Student: How does a binder grip a surface crowded with carboxylates, with only a few hydrophobic side chains among them? That is the problem on this PqqD family protein from Sphingobacterium.

Target: MRLRKDLEVRQVGEDYVIIEPDQGMMDFSKVYTLNETAAWLWNSLKNTDFTVDDVVKLLMEEYELSDNDHKTVEADAENLIAIFKKNNLLAED

Starting nanobody: QVQLVESGGGPVEAGGSLRLSCAASGRTSRFFAMAWFRQAPGKEREFLSVLFFDISVTSIADSVKGRFTMSRDPAKITVYLQMNGLKPEDTAVYYCAASRSRRRRDSKTGEGYDDWGQGTQVTVSS

The predicted pose of the binder on its target:
């Protein structure tokens, strides 16, 4: 799966947001707030073809997690991807 | 300025239980992680547990796994350390620490944390 190339994460104060473009302008009615981890993942996965397992590997390494945490991290990764799909943040194939 | 305040410490008999709390106060704060550490007299500070606010993982040190559990209040910036089966070796000052942002540092050392509480004494009698 791939992230949409036409989107970027912007930092507004302490928040991270994605604003849907509309004909070269920002559509402020379509703002998606990301937590710091999701913003970091967006930038790490941008321009890549990735899987759920790639997200899990990034989280496990970055947070220095053990194999005991793998099921929880996998569930978190799947939930994040589901949120990205729901909000049309993934590129279509 | 953020202040972390630990509570719930005190004397307890071996085999007993305590629940420690750490509440954040001061300016509106967004934390990346909160952790529990302890330090016994003459020993180095020991990592116990860390909770990350952006993911569901709560990591716990092997030395206390099965006896200690870290959790949080979903409604406020408060974390807990439930301690069961306490032993005299658990006697220490227990510290809460917080990190305000994601960092590329070992979360199990003290170096990655921006804020520290003053500590709460736990004394386990035999």
């Amino acid at each position: 799966m791939r992230l949409r190339k036409d989107l970027e994460v912007r930092q507004v104060g302490e928040d991270y947001v994605i604003i849907e473009p509309d004909q070269g302008m920002m559509d402020f009615s379509k703002v998606y707030t990301l937590n710091e981890t999701a913003a970091w993942l967006w930038n790490s996965l941008k321009n890549t073809d990735f899987t759920v397992d790639d997200v899990v590997k990034l989280l496990m390494e970055e947070y220095e997690l053990s194999d005991n945490d793998h099921k929880t991290v996998e569930a978190d990764a799947e939930n994040l991807i589901a949120i990205f799909k729901k909000n049309n943040l993934l590129a279509e194939d | 300025q953020v202040q972390l305040v630990e509570s719930g410490g005190g004397p307890v008999e071996a085999g007993g239980s305590l629940r420690l709390s750490c509440a954040a106060s001061g300016r509106t704060s967004r934390f990346f992680a909160m952790a529990w550490f302890r330090q016994a007299p003459g020993k180095e500070r020991e990592f116990l547990s860390v909770l990350f606010f952006d993911i569901s993982v709560t990591s716990i040190a092997d030395s206390v796994k099965g006896r200690f559990t870290m959790s949080r209040d979903p409604a406020k910036i408060t974390v807990y350390l439930q301690m069961n089966g306490l032993k005299p070796e658990d006697t220490a000052v227990y510290y809460c620490a917080a990190s305000r942002s994601r960092r590329r540092r070992d979360s199990k050392t003290g170096e990655g944390y921006d804020d520290w509480g003053q500590g709460t004494q736990v004394t386990v009698s035999s």

Tutor: Acids can take positive partners or hydrogen-bond donors, so placement is the question. Every structure and binding change here is computed, not measured. Numbering is sequential along each chain, and all mutations are in the nanobody.

Student: The start is our first baseline. Take tyrosine in place of Asp106 and phenylalanine in place of Lys108, CDR3 residues that graze target Glu64. Does this mutant retain, exceed or fall short of baseline binding?

Tutor: It is predicted to retain it, so the baseline stays. Neither ring finds a steady partner, and binder Asp54 and Arg102 lose some contact with target Glu36. The original side chains apparently contribute little.

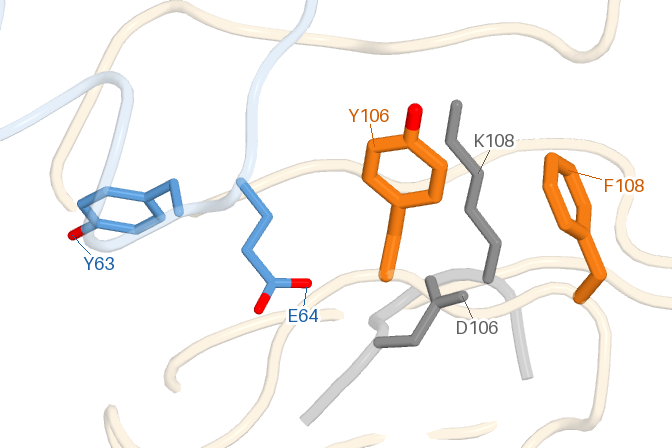
Asp106 and Lys108 (old, gray) are overlaid on the pose with Tyr106 and Phe108 (new, orange), near target Tyr63 and Glu64 (blue). Only one of the repeated predictions is pictured each time, with dashes for its possible hydrogen bonds; the text goes by what most predictions agree on, which may be fewer bonds.

Student: In CDR2, Asp54 packs against target Asn35 and Thr37 and hydrogen-bonds to Glu36 and Thr37, while Val57 rests on target Leu65, Asp69 and Thr72. Could glutamate in place of Asp54 and threonine in place of Val57 weaken the interaction?

Tutor: Unlikely; they are predicted to strengthen it, and this becomes the baseline. Glu54 keeps the hydrogen bonds and adds packing on target Glu36, despite their like charges. Thr57 hydrogen-bonds to target Thr72, Asp76 and the Val73 backbone, and binder Ile55 now reaches Asp76. Threonine plausibly helps by offering a hydroxyl within valine's shape, but either mutation could be responsible.

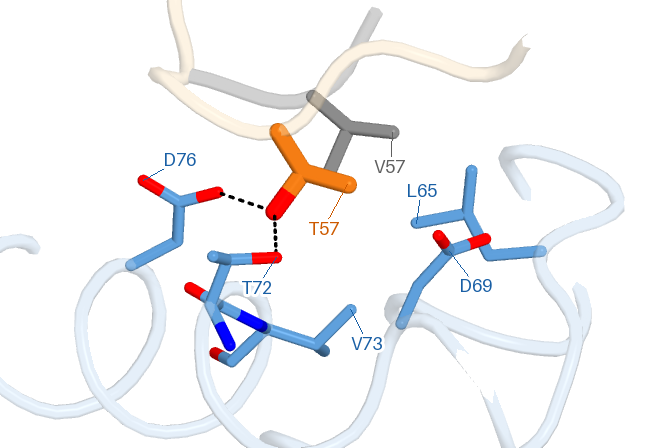
Threonine in place of Val57 is shown with target Leu65, Asp69, Thr72, Val73 and Asp76.

Student: Arg30 forms a salt bridge with target Asp15, and Phe32 and Phe52 lie against target Tyr63. With tyrosine in place of Arg30, serine in place of Phe32 and tryptophan in place of Phe52, is the nanobody a weaker or stronger partner?

Tutor: Much weaker, the prediction suggests. Trp52 meets target Tyr63 and Leu65, but Ser32 loses contact, and Tyr30 trades the salt bridge for packing on target Glu14. Binder Glu54 and Arg102 shed contacts too. Losing both a charge pair and a ring may explain it.

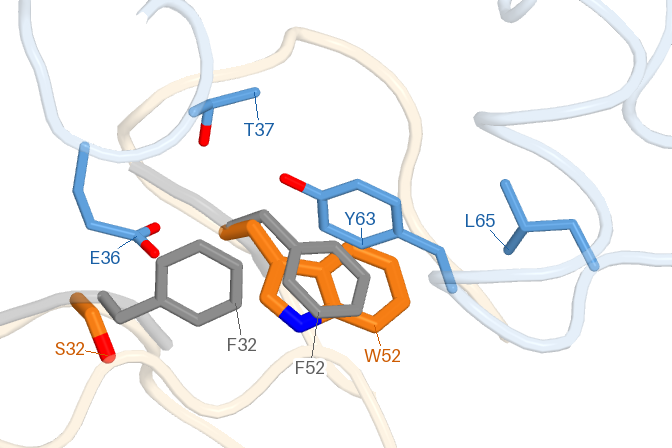
Tryptophan in place of Phe52 and serine in place of Phe32 appear with target Glu36, Thr37, Tyr63 and Leu65.

Student: Ser107 and Lys108 both hydrogen-bond to target Glu64. True or false: phenylalanine in place of Ser107 with arginine in place of Lys108 strengthens binding.

Tutor: False; modelled binding is essentially unchanged, and the baseline stands. Phe107 keeps only the backbone bond, while Arg108 packs and bonds with Glu64, which now lies near binder Asp106. Gains and losses may cancel.

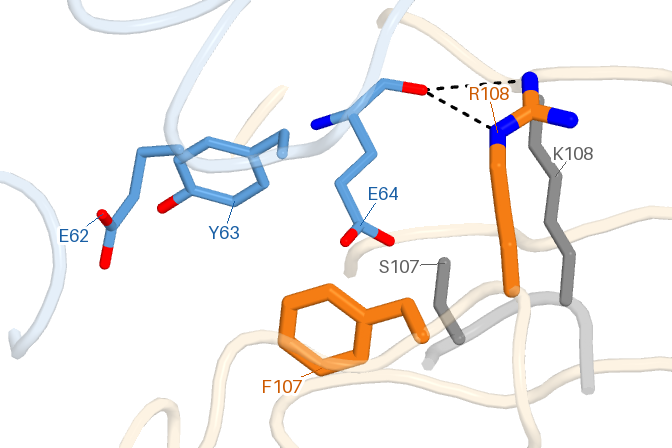
Phenylalanine in place of Ser107 and arginine in place of Lys108 appear with target Glu62, Tyr63 and Glu64.

Student: Phe32 touches target Tyr63, Ser56 hydrogen-bonds to target Asp76, and Arg102 engages target Glu36, Trp40 and Glu62. Does binding improve with asparagine in place of Phe32, phenylalanine in place of Ser56 and leucine in place of Arg102?

Tutor: No, predicted binding declines sharply. No reliable pose emerges, perhaps because a ring contact, a hydroxyl and a salt bridge go together.

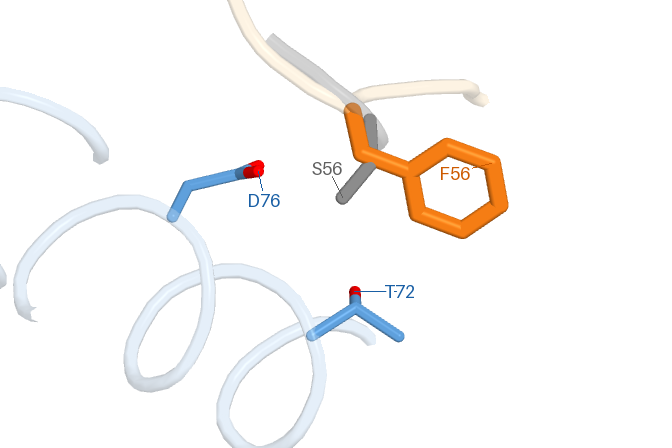
Phenylalanine in place of Ser56 is overlaid on the baseline pose beside target Thr72 and Asp76.

Student: Ser99 and Thr109 have no steady partner, and Asp106 skims target Glu64. Does a mutant with alanine in place of Ser99, arginine in place of Asp106 and serine in place of Thr109 match, exceed or fall short of the baseline?

Tutor: It exceeds it in predicted binding and becomes the baseline. The contacts don't explain why: Arg106 only brushes Glu64, and the other two remain unengaged. A more positive loop may suit this acidic surface.

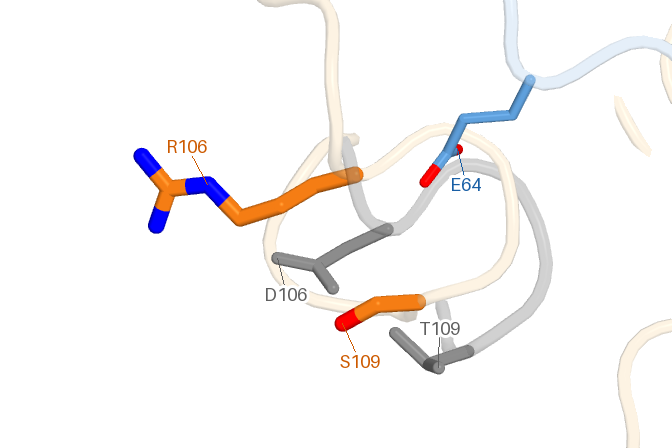
Arginine in place of Asp106 and serine in place of Thr109 appear with target Glu64.

Student: Arg104 pairs with target Glu62, while Ser107 bonds to target Glu64 and Lys108 grazes it. Could glycine in place of Arg104, phenylalanine in place of Ser107 and arginine in place of Lys108 weaken binding?

Tutor: Unlikely; it is expected to stay similar, so none is kept. The salt bridge goes and Phe107 hardly reaches Glu64, but Arg108 packs there and bonds to its backbone. Arg104 seems dispensable in this combination.

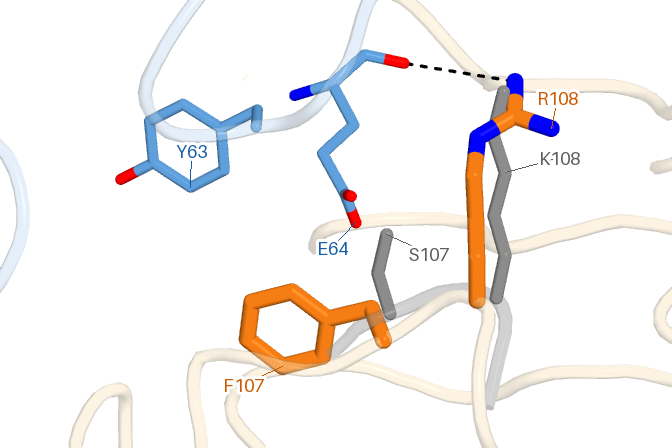
Phenylalanine in place of Ser107 and arginine in place of Lys108 are drawn with target Tyr63 and Glu64.

Student: Take those same mutations at 107 and 108, beside target Glu64, with glycine in place of Glu111, which has no lasting contact. Weaker or stronger?

Tutor: Apparently neither, as modelled, and the baseline holds. Phe107 reaches target Tyr63, Arg108 grips Glu64, and binder Ser59 and Arg105 engage target Asp69 and Glu62, respectively. Extra contacts need not mean better predicted binding.

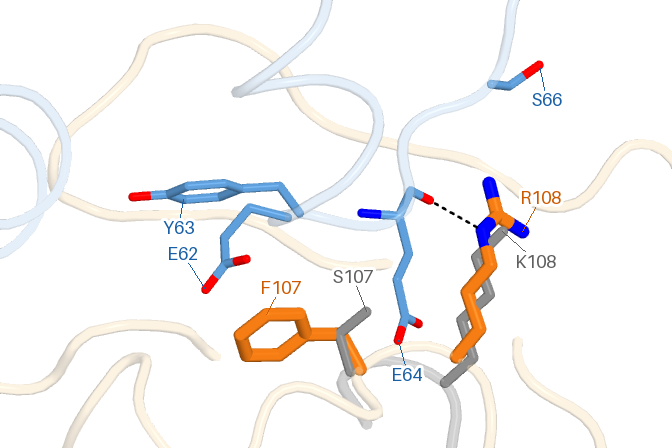
Phenylalanine in place of Ser107 and arginine in place of Lys108 appear with target Glu62, Tyr63, Glu64 and Ser66.

Student: Arg27 has no steady partner, Ser56 bonds to target Asp76, and Ser101 brushes target Glu36. True or false: alanine in place of Arg27, tyrosine in place of Ser56 and leucine in place of Ser101 strengthen binding.

Tutor: False; computed binding gets far weaker, with no dependable pose. A ring at 56 may not fit against Asp76, though that mutation isn't isolated.

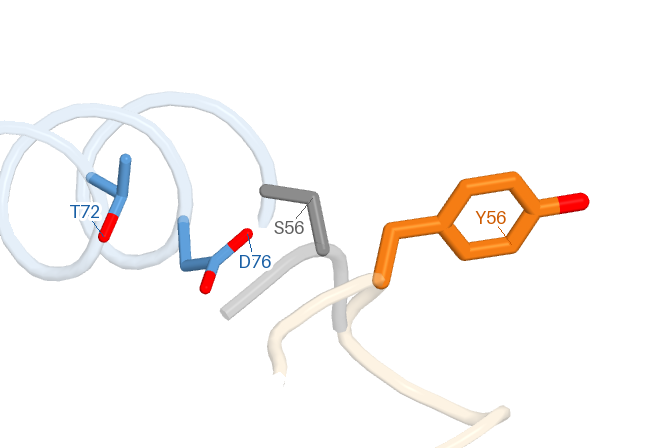
Tyrosine in place of Ser56 is overlaid on the baseline pose beside target Thr72 and Asp76.

Student: What about threonine in place of Ser56, that partner of target Asp76, with glycine in place of Thr58, which grazes target Asp69? Does binding improve on the baseline?

Tutor: No, predicted binding is on a par, and neither is carried forward. Thr56 preserves the Asp76 hydrogen bonds, and Gly58 skims target Leu65. A small hydroxyl side chain seems to suit position 56.

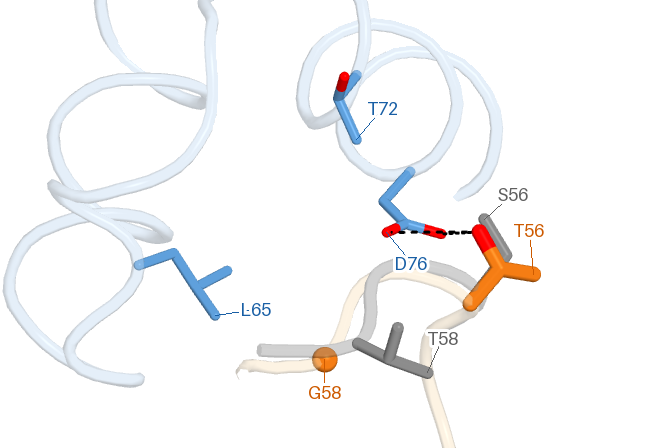
Threonine in place of Ser56 and glycine in place of Thr58 appear with target Leu65, Thr72 and Asp76.

Student: Ile55 lies against target Tyr63 and Asp76, Arg102 spans target Glu36, Trp40 and Glu62, and Arg105 grazes Glu62 and Glu64. With valine in place of Ile55, tyrosine in place of Arg102 and leucine in place of Arg105, does binding match, exceed or fall short?

Tutor: It is predicted to fall far short, without a trustworthy pose. Removing positive charges beside target Glu62 is one plausible cause, and shortening Ile55 is another.

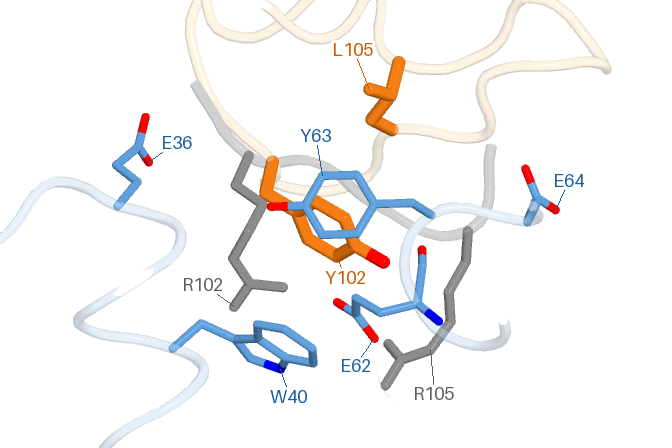
Tyrosine in place of Arg102 and leucine in place of Arg105 are overlaid on the baseline pose near target Glu36, Trp40, Glu62 and Glu64.

Student: Arg30 now pairs with target Glu14 and Asp15, and Phe52 rests on target Tyr63. Could leucine in place of each weaken the interaction?

Tutor: Yes, the predicted loss is large, and the pose is uncertain. Leucine supplies neither charge nor an aromatic face, and either might be missed.

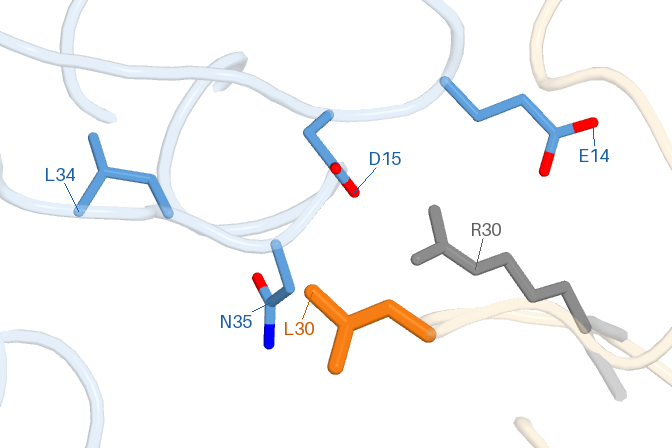
Leucine in place of Arg30 is overlaid on the baseline pose near target Glu14, Asp15, Leu34 and Asn35.

Student: Phe32 and Ile55 share target Tyr63, Ile55 also meets Asp76, and Arg105 skims target Glu62 and Glu64. Is a mutant with serine in place of Phe32, asparagine in place of Ile55 and lysine in place of Arg105 weaker or stronger?

Tutor: Far weaker, it appears from the prediction, with no settled pose. Lysine keeps the charge, so lost hydrophobic cover around Tyr63 is the likelier reason.

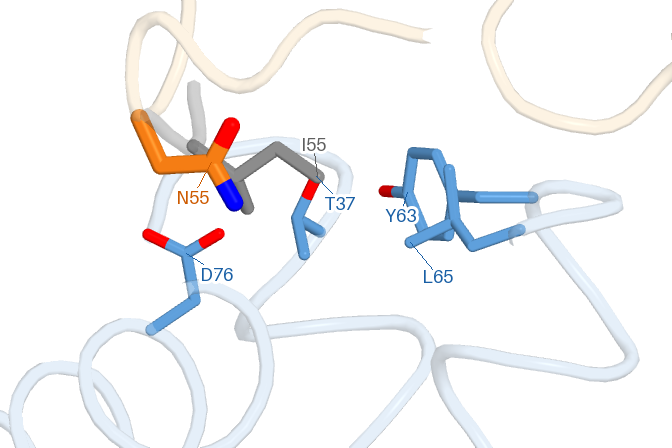
Asparagine in place of Ile55 is overlaid on the baseline pose among target Thr37, Tyr63, Leu65 and Asp76.

Student: Glu54 sits against target Asn35, Glu36 and Thr37, and Thr57 bonds to target Thr72, Val73 and Asp76. True or false: aspartate in place of Glu54 with valine in place of Thr57 strengthens binding.

Tutor: False; modelled binding gets much weaker with the original pair restored. Asp54 keeps its hydrogen bonds but stops packing on Glu36, Val57 makes no hydrogen bonds, and binder Ile55 loses Asp76. That supports the pair without separating their contributions.

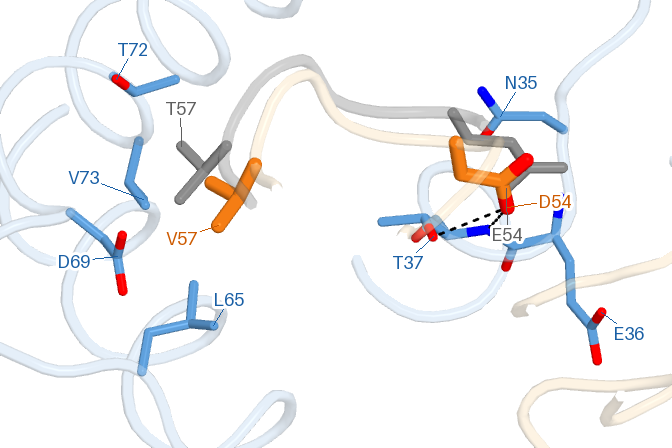
Valine in place of Thr57 and aspartate in place of Glu54 appear with target Asn35, Glu36, Thr37, Leu65, Asp69, Thr72 and Val73.

Student: Ile55 contacts target Tyr63 and Asp76, and Ser101 grazes target Glu36. Does valine in place of Ile55 with lysine in place of Ser101 improve on the baseline?

Tutor: No, predicted binding declines steeply, leaving no reliable pose. Valine may be too short, or lysine too bulky. Added positive charge is evidently no guarantee.

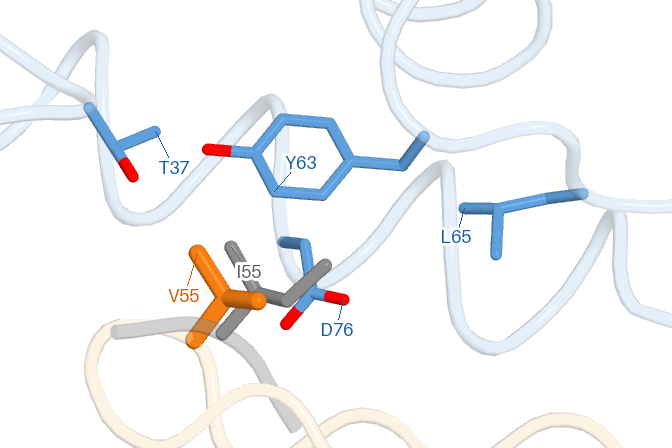
Valine in place of Ile55 is overlaid on the baseline pose among target Thr37, Tyr63, Leu65 and Asp76.

Student: Ser56 and Thr57 both hydrogen-bond to target Asp76. With asparagine in place of Ser56 and isoleucine in place of Thr57, does binding match, exceed or fall short of the baseline?

Tutor: Computed binding falls far short. Asn56 has no steady contact, Ile57 packs on target Leu65, Thr72, Val73 and Asp76 without hydrogen bonds, and binder Ile55 loses Asp76. Packing alone seems a poor substitute for the hydroxyl network.

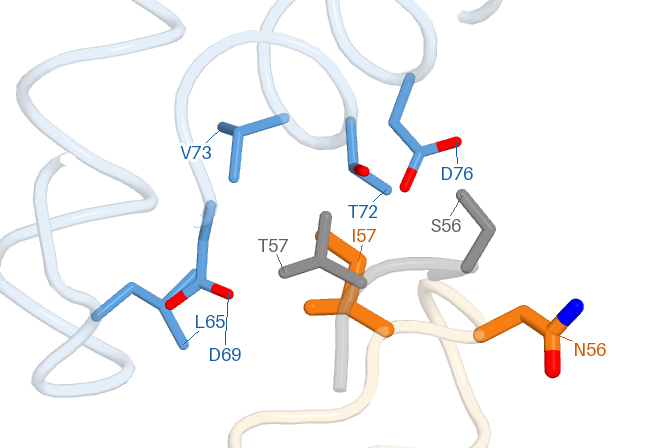
Isoleucine in place of Thr57 and asparagine in place of Ser56 appear with target Leu65, Asp69, Thr72, Val73 and Asp76.

Student: Which design is best overall?

Tutor: The baseline carrying Glu54, Thr57, Ala99, Arg106 and Ser109. Its modelled interface is confident, and its predicted binding is far better than the start's.

Final nanobody: QVQLVESGGGPVEAGGSLRLSCAASGRTSRFFAMAWFRQAPGKEREFLSVLFFEISTTSIADSVKGRFTMSRDPAKITVYLQMNGLKPEDTAVYYCAAARSRRRRRSKSGEGYDDWGQGTQVTVSS

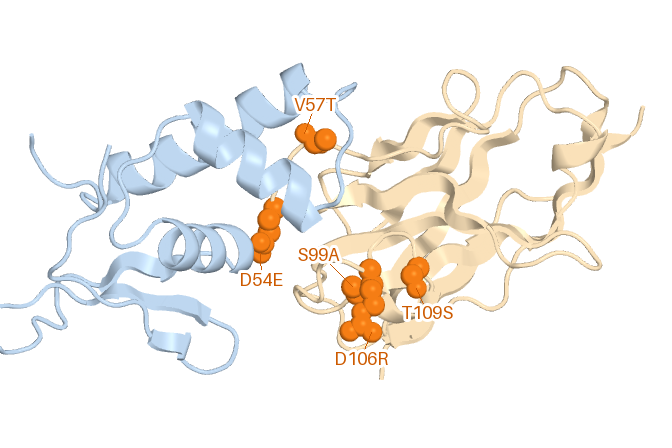
The final complex shows the target in pale blue and the binder in pale orange, with side chains that differ from the start as orange spheres.

Student: So what does this target want?

Tutor: The predictions favor a closely fitted CDR2: glutamate at 54 against target Asn35 to Thr37, serine or threonine at 56 for target Asp76, and threonine at 57 to bond with that same helix. They favor binder Phe32, Phe52 and Ile55 around target Tyr63, flanked by Arg30 for target Glu14 and Asp15 and Arg102 for target Glu36, Trp40 and Glu62. Binder positions 104 and 106 to 108 are more forgiving.

Since the mutations come in groups, these individual roles are inferences. Still, the predictions argue against rings at 56, purely hydrophobic residues at 57, smaller or polar residues around target Tyr63, and losing the charge at binder positions 30 or 102.